A tryptophan sits among the acidic residues and threonines on a helical face of this target, a pectinesterase inhibitor domain-containing protein from Cyperoideae. All structures and outcomes described here were predicted by a model, and none was measured.

Target sequence: MCAKTTYTRVCVFSLSPYKITITNSTINLARAAVSVSLDAARSASSLVTRLSSNGVLTPSETFAVRDCVPTMGDSVMVLQKSLDTMVTLKESKLAGNWMEMDNIKTWVSAAMTDENTCMSGFTGGEIAAKRLKRKVMDAMQRTSNALALLALIGPGST

Starting binder, 69 residues: SKVIEKRIKSLEERIKRYYEQFIELLERYEKFIGKASPENLKKQIEDIESALRKIKRYAKRLVEVKKNQ

Predicted structure:
Amino acid sequence: MCAKTTYTRVCVFSLSPYKITITNSTINLARAAVSVSLDAARSASSLVTRLSSNGVLTPSETFAVRDCVPTMGDSVMVLQKSLDTMVTLKESKLAGNWMEMDNIKTWVSAAMTDENTCMSGFTGGEIAAKRLKRKVMDAMQRTSNALALLALIGPGST
Amino acid sequence: SKVIEKRIKSLEERIKRYYEQFIELLERYEKFIGKASPENLKKQIEDIESALRKIKRYAKRLVEVKKNQ
């Protein structure tokens, strides 16, 4: 399953603690991928909020960090909603709830858009915001992997 | 001046990105009218409103930056 992701090593490393076997459904793997994506987005959101409040930033970093506060918050919100929906809809009921699966894919895609938007504000040469930039990249990679795995579930065609 | 010009272009790109998301969500809503439960359609409306709020956020910032140019 991780072979189908763009960030295969990140996929393998991030999902190994969840003891997911190949015989488990793709849904269980996708749920774990959304969970690790949410954790990364929360870590980035917490850091950007702290830097916005208390950081010593260059003028360029100030604009990027300020814009990332609401953007990463939005990503956390839709990723949380995605995970909550996946947890509430047990695996046996997801097949009958293709609308909710489509909602989950839509929300994780929206999170990717938010994370890309935050990342696009960084121009290179960041000093104080360098760790934030890495955390946002980590969140983007994990969110991308979650999207790839979600795309393997059910009849949710293009 | 060049810093401000880069800021304007960045904001315009963000507005375009969220406008595209807003359009995709409207198309999704149209696809599900008559098929989705009232509860699901309400969630879709909330998603559309969220995308619109993001557009408004960056549009307001763009107006502010251009006013001070």

The binder laid two helices across the site around that tryptophan, W107. Each candidate was compared with the baseline, the best design up to that point. Replaced residues are always the binder's, and the partners they touch are the target's.

## Candidate 1

The replacements were L to N at position 25, K to R at 43 and R to K at 57. L25 had grazed T106, while K43 and R57 had formed salt bridges with E100 and D74. Predicted affinity fell. R43 and K57 kept their charge but neither bridge, suggesting that side-chain geometry mattered too.

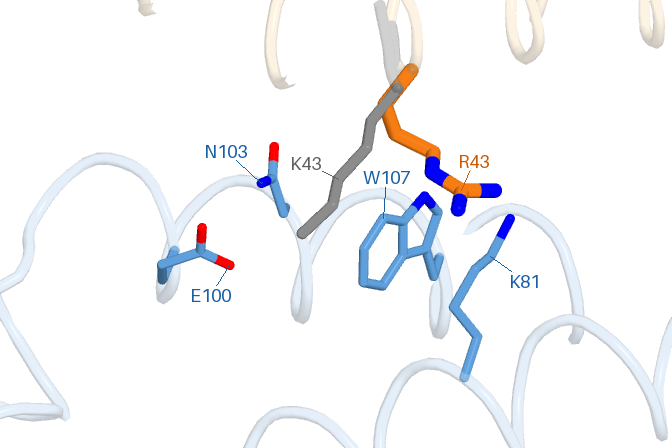
K to R at position 43 near target E100 and W107, with the old side chain gray, the new one orange and target residues blue. Throughout, dashed lines are the polar contacts of just the one model drawn; the description keeps to bonds found in a majority of the models.

## Candidate 2

This candidate changed Q to V at position 21, R to H at 28 and D to W at 47. Q21 had brushed A110 and T113, R28 had bridged to D102 and hydrogen-bonded to N103 and T106, and D47 had bonded to K81 and W107. Predicted binding was much weaker. The pose shifted, and H28 and W47 packed without salt bridges, probably a poor exchange.

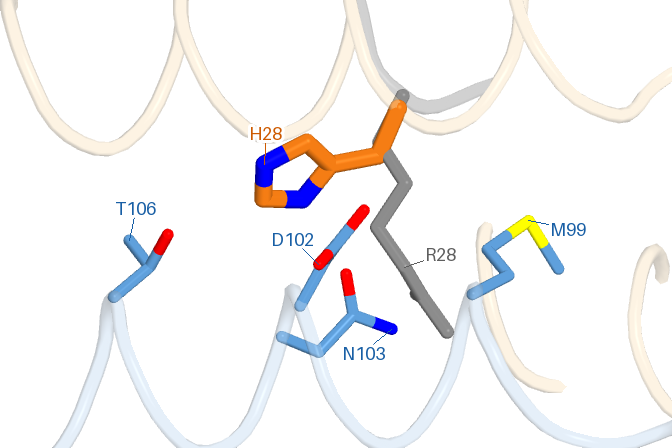
R to H at position 28 near target D102, N103 and T106, with the old binder laid onto the new pose.

## Candidate 3

Along the first helix came Y to W at position 18, R to D at 28 and F to W at 32. Y18 had hydrogen-bonded to D114 and T117, R28 had paired with D102, and F32 had rested on W98, M99 and D102. The modelled interface deteriorated sharply. No reliable pose emerged; an acid facing target D102 was one plausible cause.

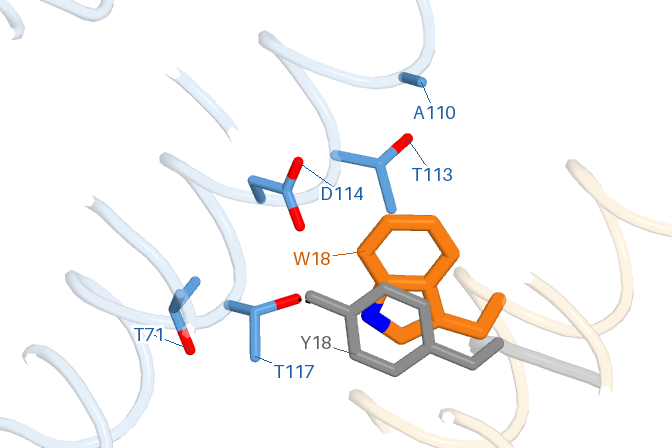
Y to W at position 18 near target T113, D114 and T117.

## Candidate 4

The changes were Q to N at position 21, R to H at 28 and N to T at 40. The old residues had lain near A110, against D102 and on M99, respectively. Predicted affinity fell steeply. H28 bonded to N103 but, shorter and mostly neutral, made no bridge to D102. T40 left M99.

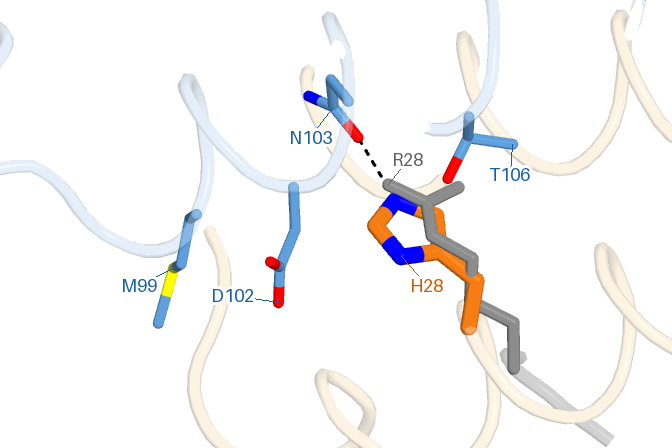
R to H at position 28 beside target D102, N103 and T106.

## Candidate 5

Here the replacements were R to Q at position 17, Q to E at 21 and K to T at 54. R17 had bonded to T117, Q21 had skimmed T113, and K54 had bridged to D114. Predicted binding weakened greatly. The model found no dependable pose, perhaps because the binder had become more negative opposite an acidic surface.

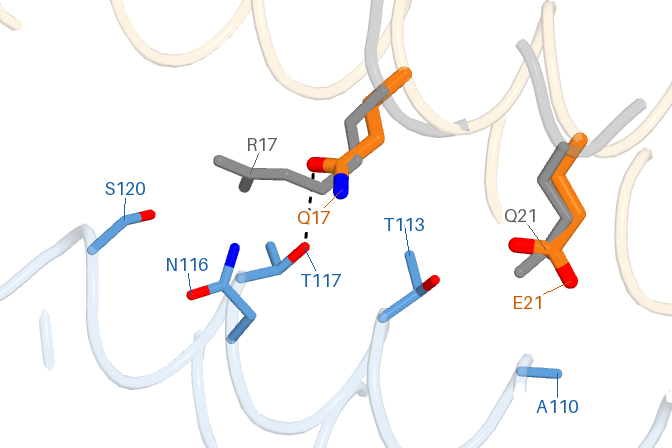
R to Q at position 17 and Q to E at 21 near target A110, T113 and T117.

## Candidate 6

R to A at position 28 accompanied F to L at 32 and K to H at 54. The original residues had engaged D102, M99 and D114, respectively. The modelled interface deteriorated badly. Its placement was uncertain, possibly from removing salt-bridging side chains on both helices.

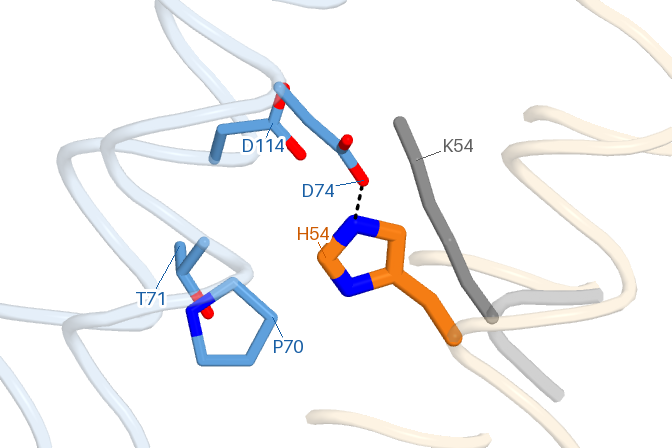
K to H at position 54 near target D74 and D114.

## Candidate 7

The first helix received R to K at position 17, Y to D at 18 and Q to G at 21, all previously against or near T113. Predicted affinity dropped far below the baseline. K17 lost the bond to T117, and D18 and G21 made no lasting contact. Aspartate probably suited the neighborhood of target D114 poorly, and glycine can destabilize a helix.

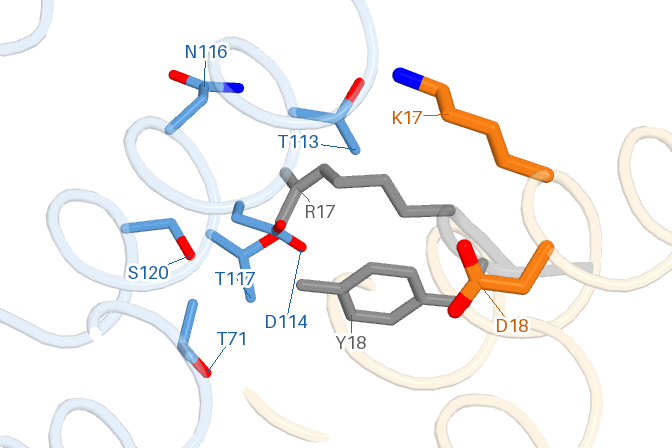
R to K at position 17 and Y to D at 18 near target T113, D114 and T117.

## Candidate 8

This set comprised F to L at position 32, A to Q at 36 in the loop, and R to G at 57. F32 and A36 had touched M99, and R57 had engaged P70 and D74. Predicted binding was weaker. L32 still covered W98 and M99, but Q36 only brushed M99 and G57 reached nothing, possibly the larger cost.

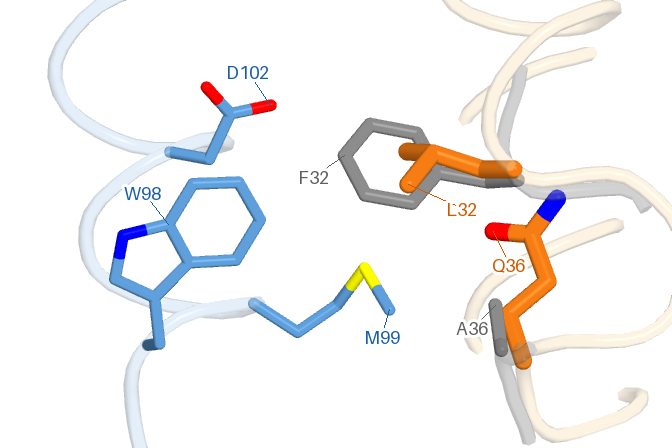
F to L at position 32 and A to Q at 36 near target W98 and M99.

## Candidate 9

The replacements were Q to E at position 21, N to D at 40 and Y to F at 58. Q21 had grazed A110, N40 had rested on M99, and Y58 had hydrogen-bonded to T71. Predicted affinity rose, and all three entered the baseline. E21 settled onto A110 and F58 onto D67 and T117. This packing may have outweighed the lost hydroxyl bond and D40's nearness to the like-charged E100.

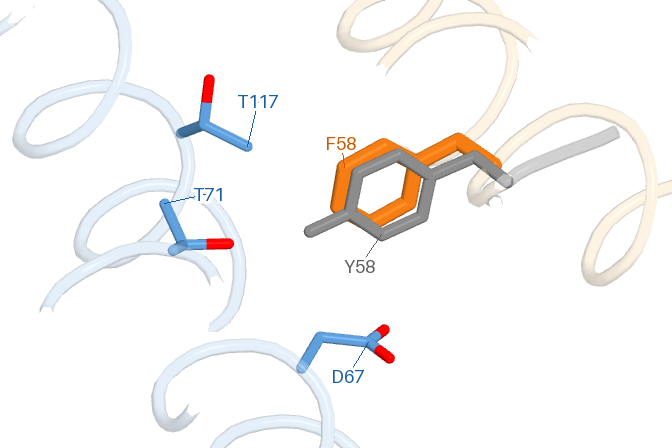
Y to F at position 58 among target D67, T71 and T117.

## Candidate 10

Next came S to R at position 10, L to Y at 11 and E to K at 24. S10 had skimmed S120, L11 had leaned on F63, and E24 had had no steady partner. The modelled interface improved, making this the baseline. Y11 packed and hydrogen-bonded against D67. R10 and K24 made little or no contact, though their positive charge may have suited the acidic site.

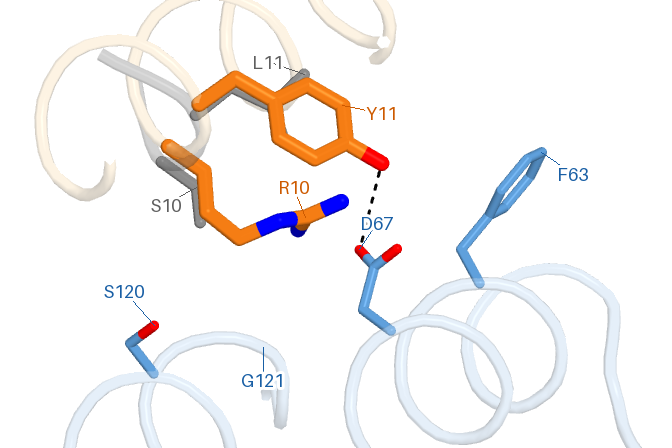
L to Y at position 11 and S to R at 10 near target F63, D67 and S120.

## Candidate 11

This candidate carried I to L at position 4, L to N at 25 and R to Q at 61. I4 had been clear of the target, L25 had brushed T106, and R61 had bridged to D67. Predicted affinity fell. Q61 hydrogen-bonded to R66 instead, probably a weaker substitute.

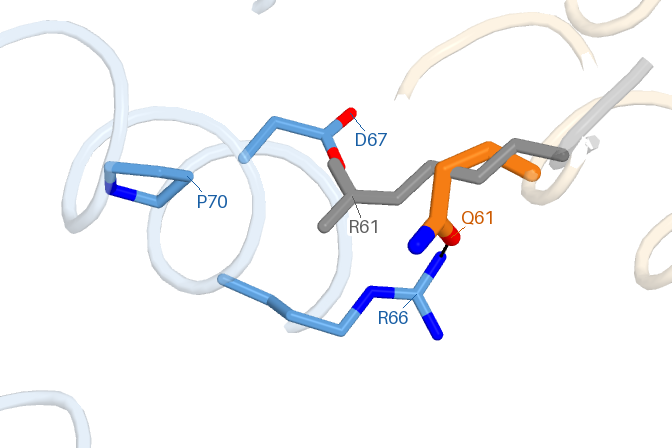
R to Q at position 61 near target R66 and D67.

## Candidate 12

Y to T at position 18 joined R to N at 28 and Q to L at 44. Y18 had covered T113 and T117, R28 had paired with D102, and Q44 had grazed M99. Predicted binding weakened. The pose moved, and T18 and L44 lacked steady partners. N28 kept hydrogen bonds to N103 and T106, so the missing charge or the missing ring may have been responsible.

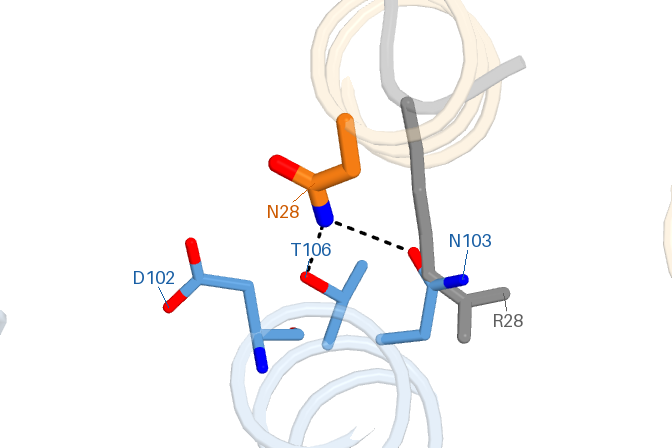
R to N at position 28 near target D102, N103 and T106, with the old binder laid onto the new pose.

## Candidate 13

The changes were R to E at position 7, R to A at 10 and R to L at 28. These arginines had touched F63, skimmed S120 and G121, and bridged to D102, respectively. Predicted affinity fell sharply. E7 still met F63 and A10 lost contact. L28 packed without polar bonds, and binder K31 took up D102, apparently too little to offset the lost arginines.

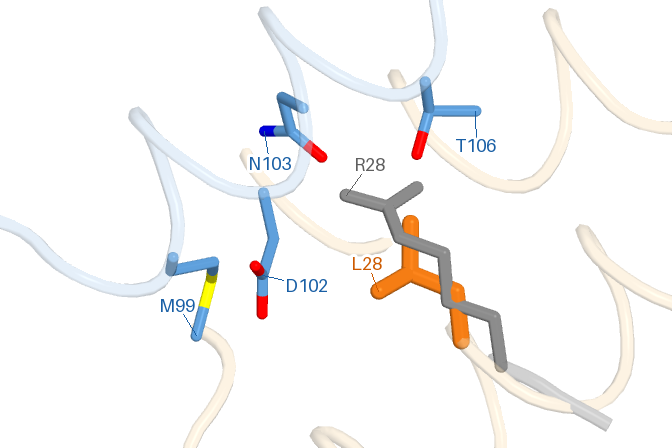
R to L at position 28 near target D102, N103 and T106.

## Candidate 14

The replacements were R to W at position 7, R to Y at 10 and Y to H at 11, previously by F63, G121 and D67, respectively. The modelled interface deteriorated. Yet W7 reached target S60, Y10 bonded to the G121 backbone, and H11 kept a bond to D67. The contacts did not readily explain the outcome.

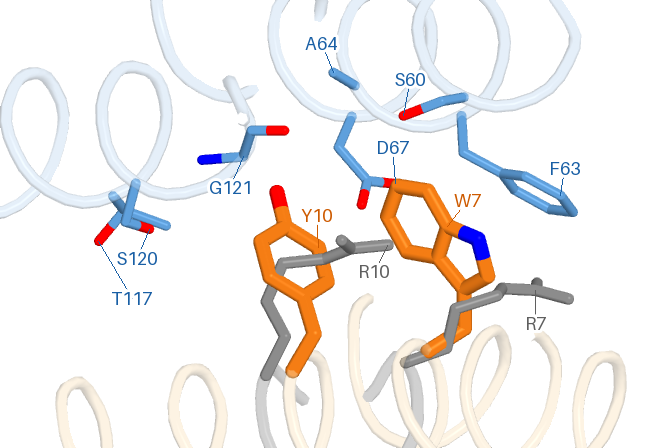
R to Y at position 10 and R to W at 7 near target S60, F63, S120 and G121.

## Candidate 15

This set was Y to H at position 18, K to Y at 43 and K to H at 54. Y18 and K54 had both bonded to D114, and K43 to E100. Predicted binding was far weaker. H18 held only T117, Y43 lay on W107, and H54 hydrogen-bonded to D114. Both lysine salt bridges were gone, as was binder R57's to D74, a likely cause.

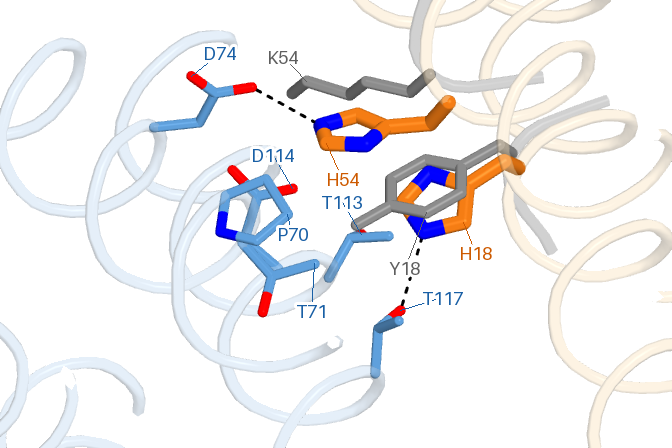
Y to H at position 18 and K to H at 54 near target T71, D114 and T117.

## Candidate 16

R to Y at position 10 came with F to N at 32 and R to Q at 61. R10 had brushed S120, F32 had covered W98, M99 and D102, and R61 had paired with D67. Predicted affinity dropped markedly. Y10 packed on S120, N32 kept only M99, and Q61 lost contact. Shedding positive charge may again have hurt.

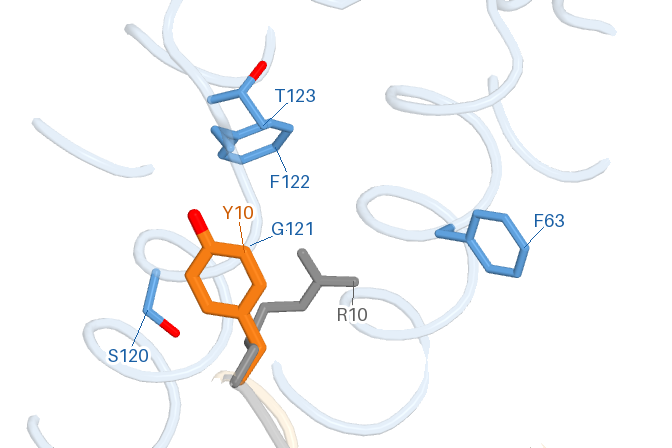
R to Y at position 10 near target S120 and G121.

## Candidate 17

The changes were R to A at position 14, F to N at 32 and Q to M at 44. R14 had bridged to D67 and bonded to S120 and the T117 backbone, F32 had spanned W98, M99 and D102, and Q44 had skimmed M99. Predicted binding was stronger, and this became the baseline. A14 only grazed T117, while N32 and M44 packed on M99. Methionine's nonpolar contact may have helped, but with so much else lost, the contacts left the gain largely unexplained.

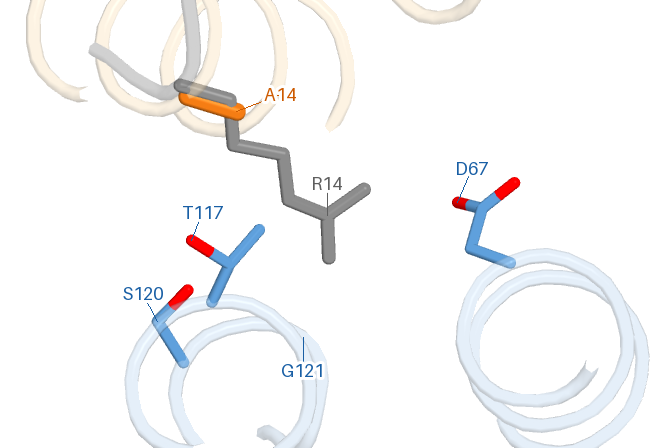
R to A at position 14 near target D67, T117 and S120.

## Candidate 18

The replacements were R to N at position 10, D to I at 40 and D to R at 47. R10 had rested on G121, D40 on M99, and D47 had bonded to K81 and W107. Predicted affinity fell. N10 bonded to the S120 backbone and I40 stayed on M99. R47 put a positive charge beside target K81, probably turning attraction into repulsion.

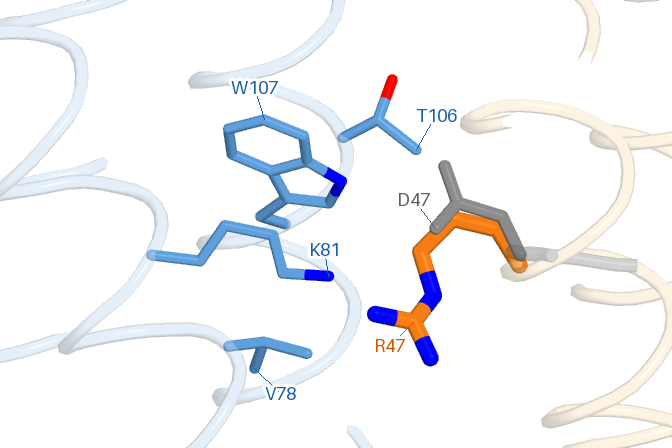
D to R at position 47 near target K81 and W107.

## Candidate 19

This candidate combined R to Y at position 7, R to Y at 10 and Y to L at 11, which had touched F63, G121 and D67, respectively. The modelled interface deteriorated severely. No trustworthy pose remained, perhaps reflecting the loss of positive charge and of Y11's hydroxyl.

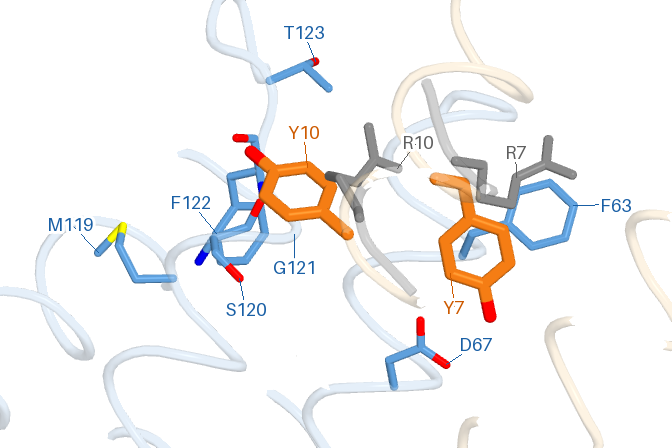
R to Y at positions 10 and 7 near target F63 and G121, with the variant laid onto the earlier design's pose.

## What the predictions favor

Candidate 17 was the best overall, with a confidently modelled interface and far stronger predicted binding than the start. It carried R10, Y11, A14, E21, K24, N32, D40, M44 and F58.

Its sequence: SKVIEKRIKRYEEAIKRYYEEFIKLLERYEKNIGKASPEDLKKMIEDIESALRKIKRFAKRLVEVKKNQ

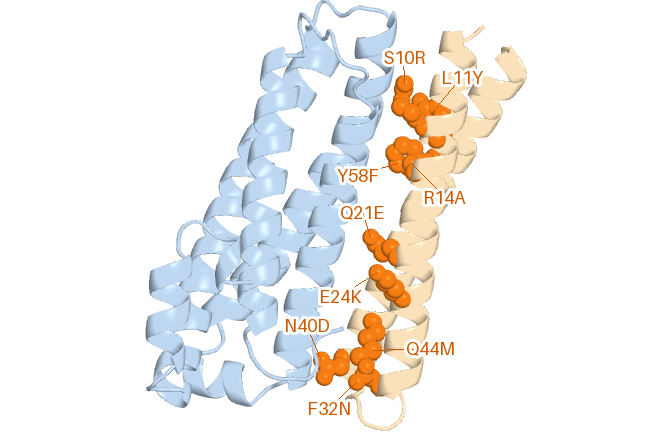
The whole final complex, with the target pale blue, the binder pale orange and side chains that differ from the start as orange spheres.

Because replacements came in groups, each position's role remained an inference. The predictions favored long, positive binder side chains facing the target's acids: R28 at D102, K43 at E100, K54 at D114, R57 at D74 and R61 at D67. Binder D47 supplied the opposite charge for target K81 and a hydrogen bond to W107. Around target T113 and T117, they favored binder R17, Y18, E21 and F58 for packing and hydrogen bonds, with Y11 donating to D67 and M44 resting on M99.

The predictions argued against shortening or neutralizing those charged side chains, replacing Y18, reversing the charge at 47, or trading the arginines at 7 and 10 for aromatic rings. Binder R14 and F32 could be given up despite their contacts, so a well-connected residue was not necessarily a required one.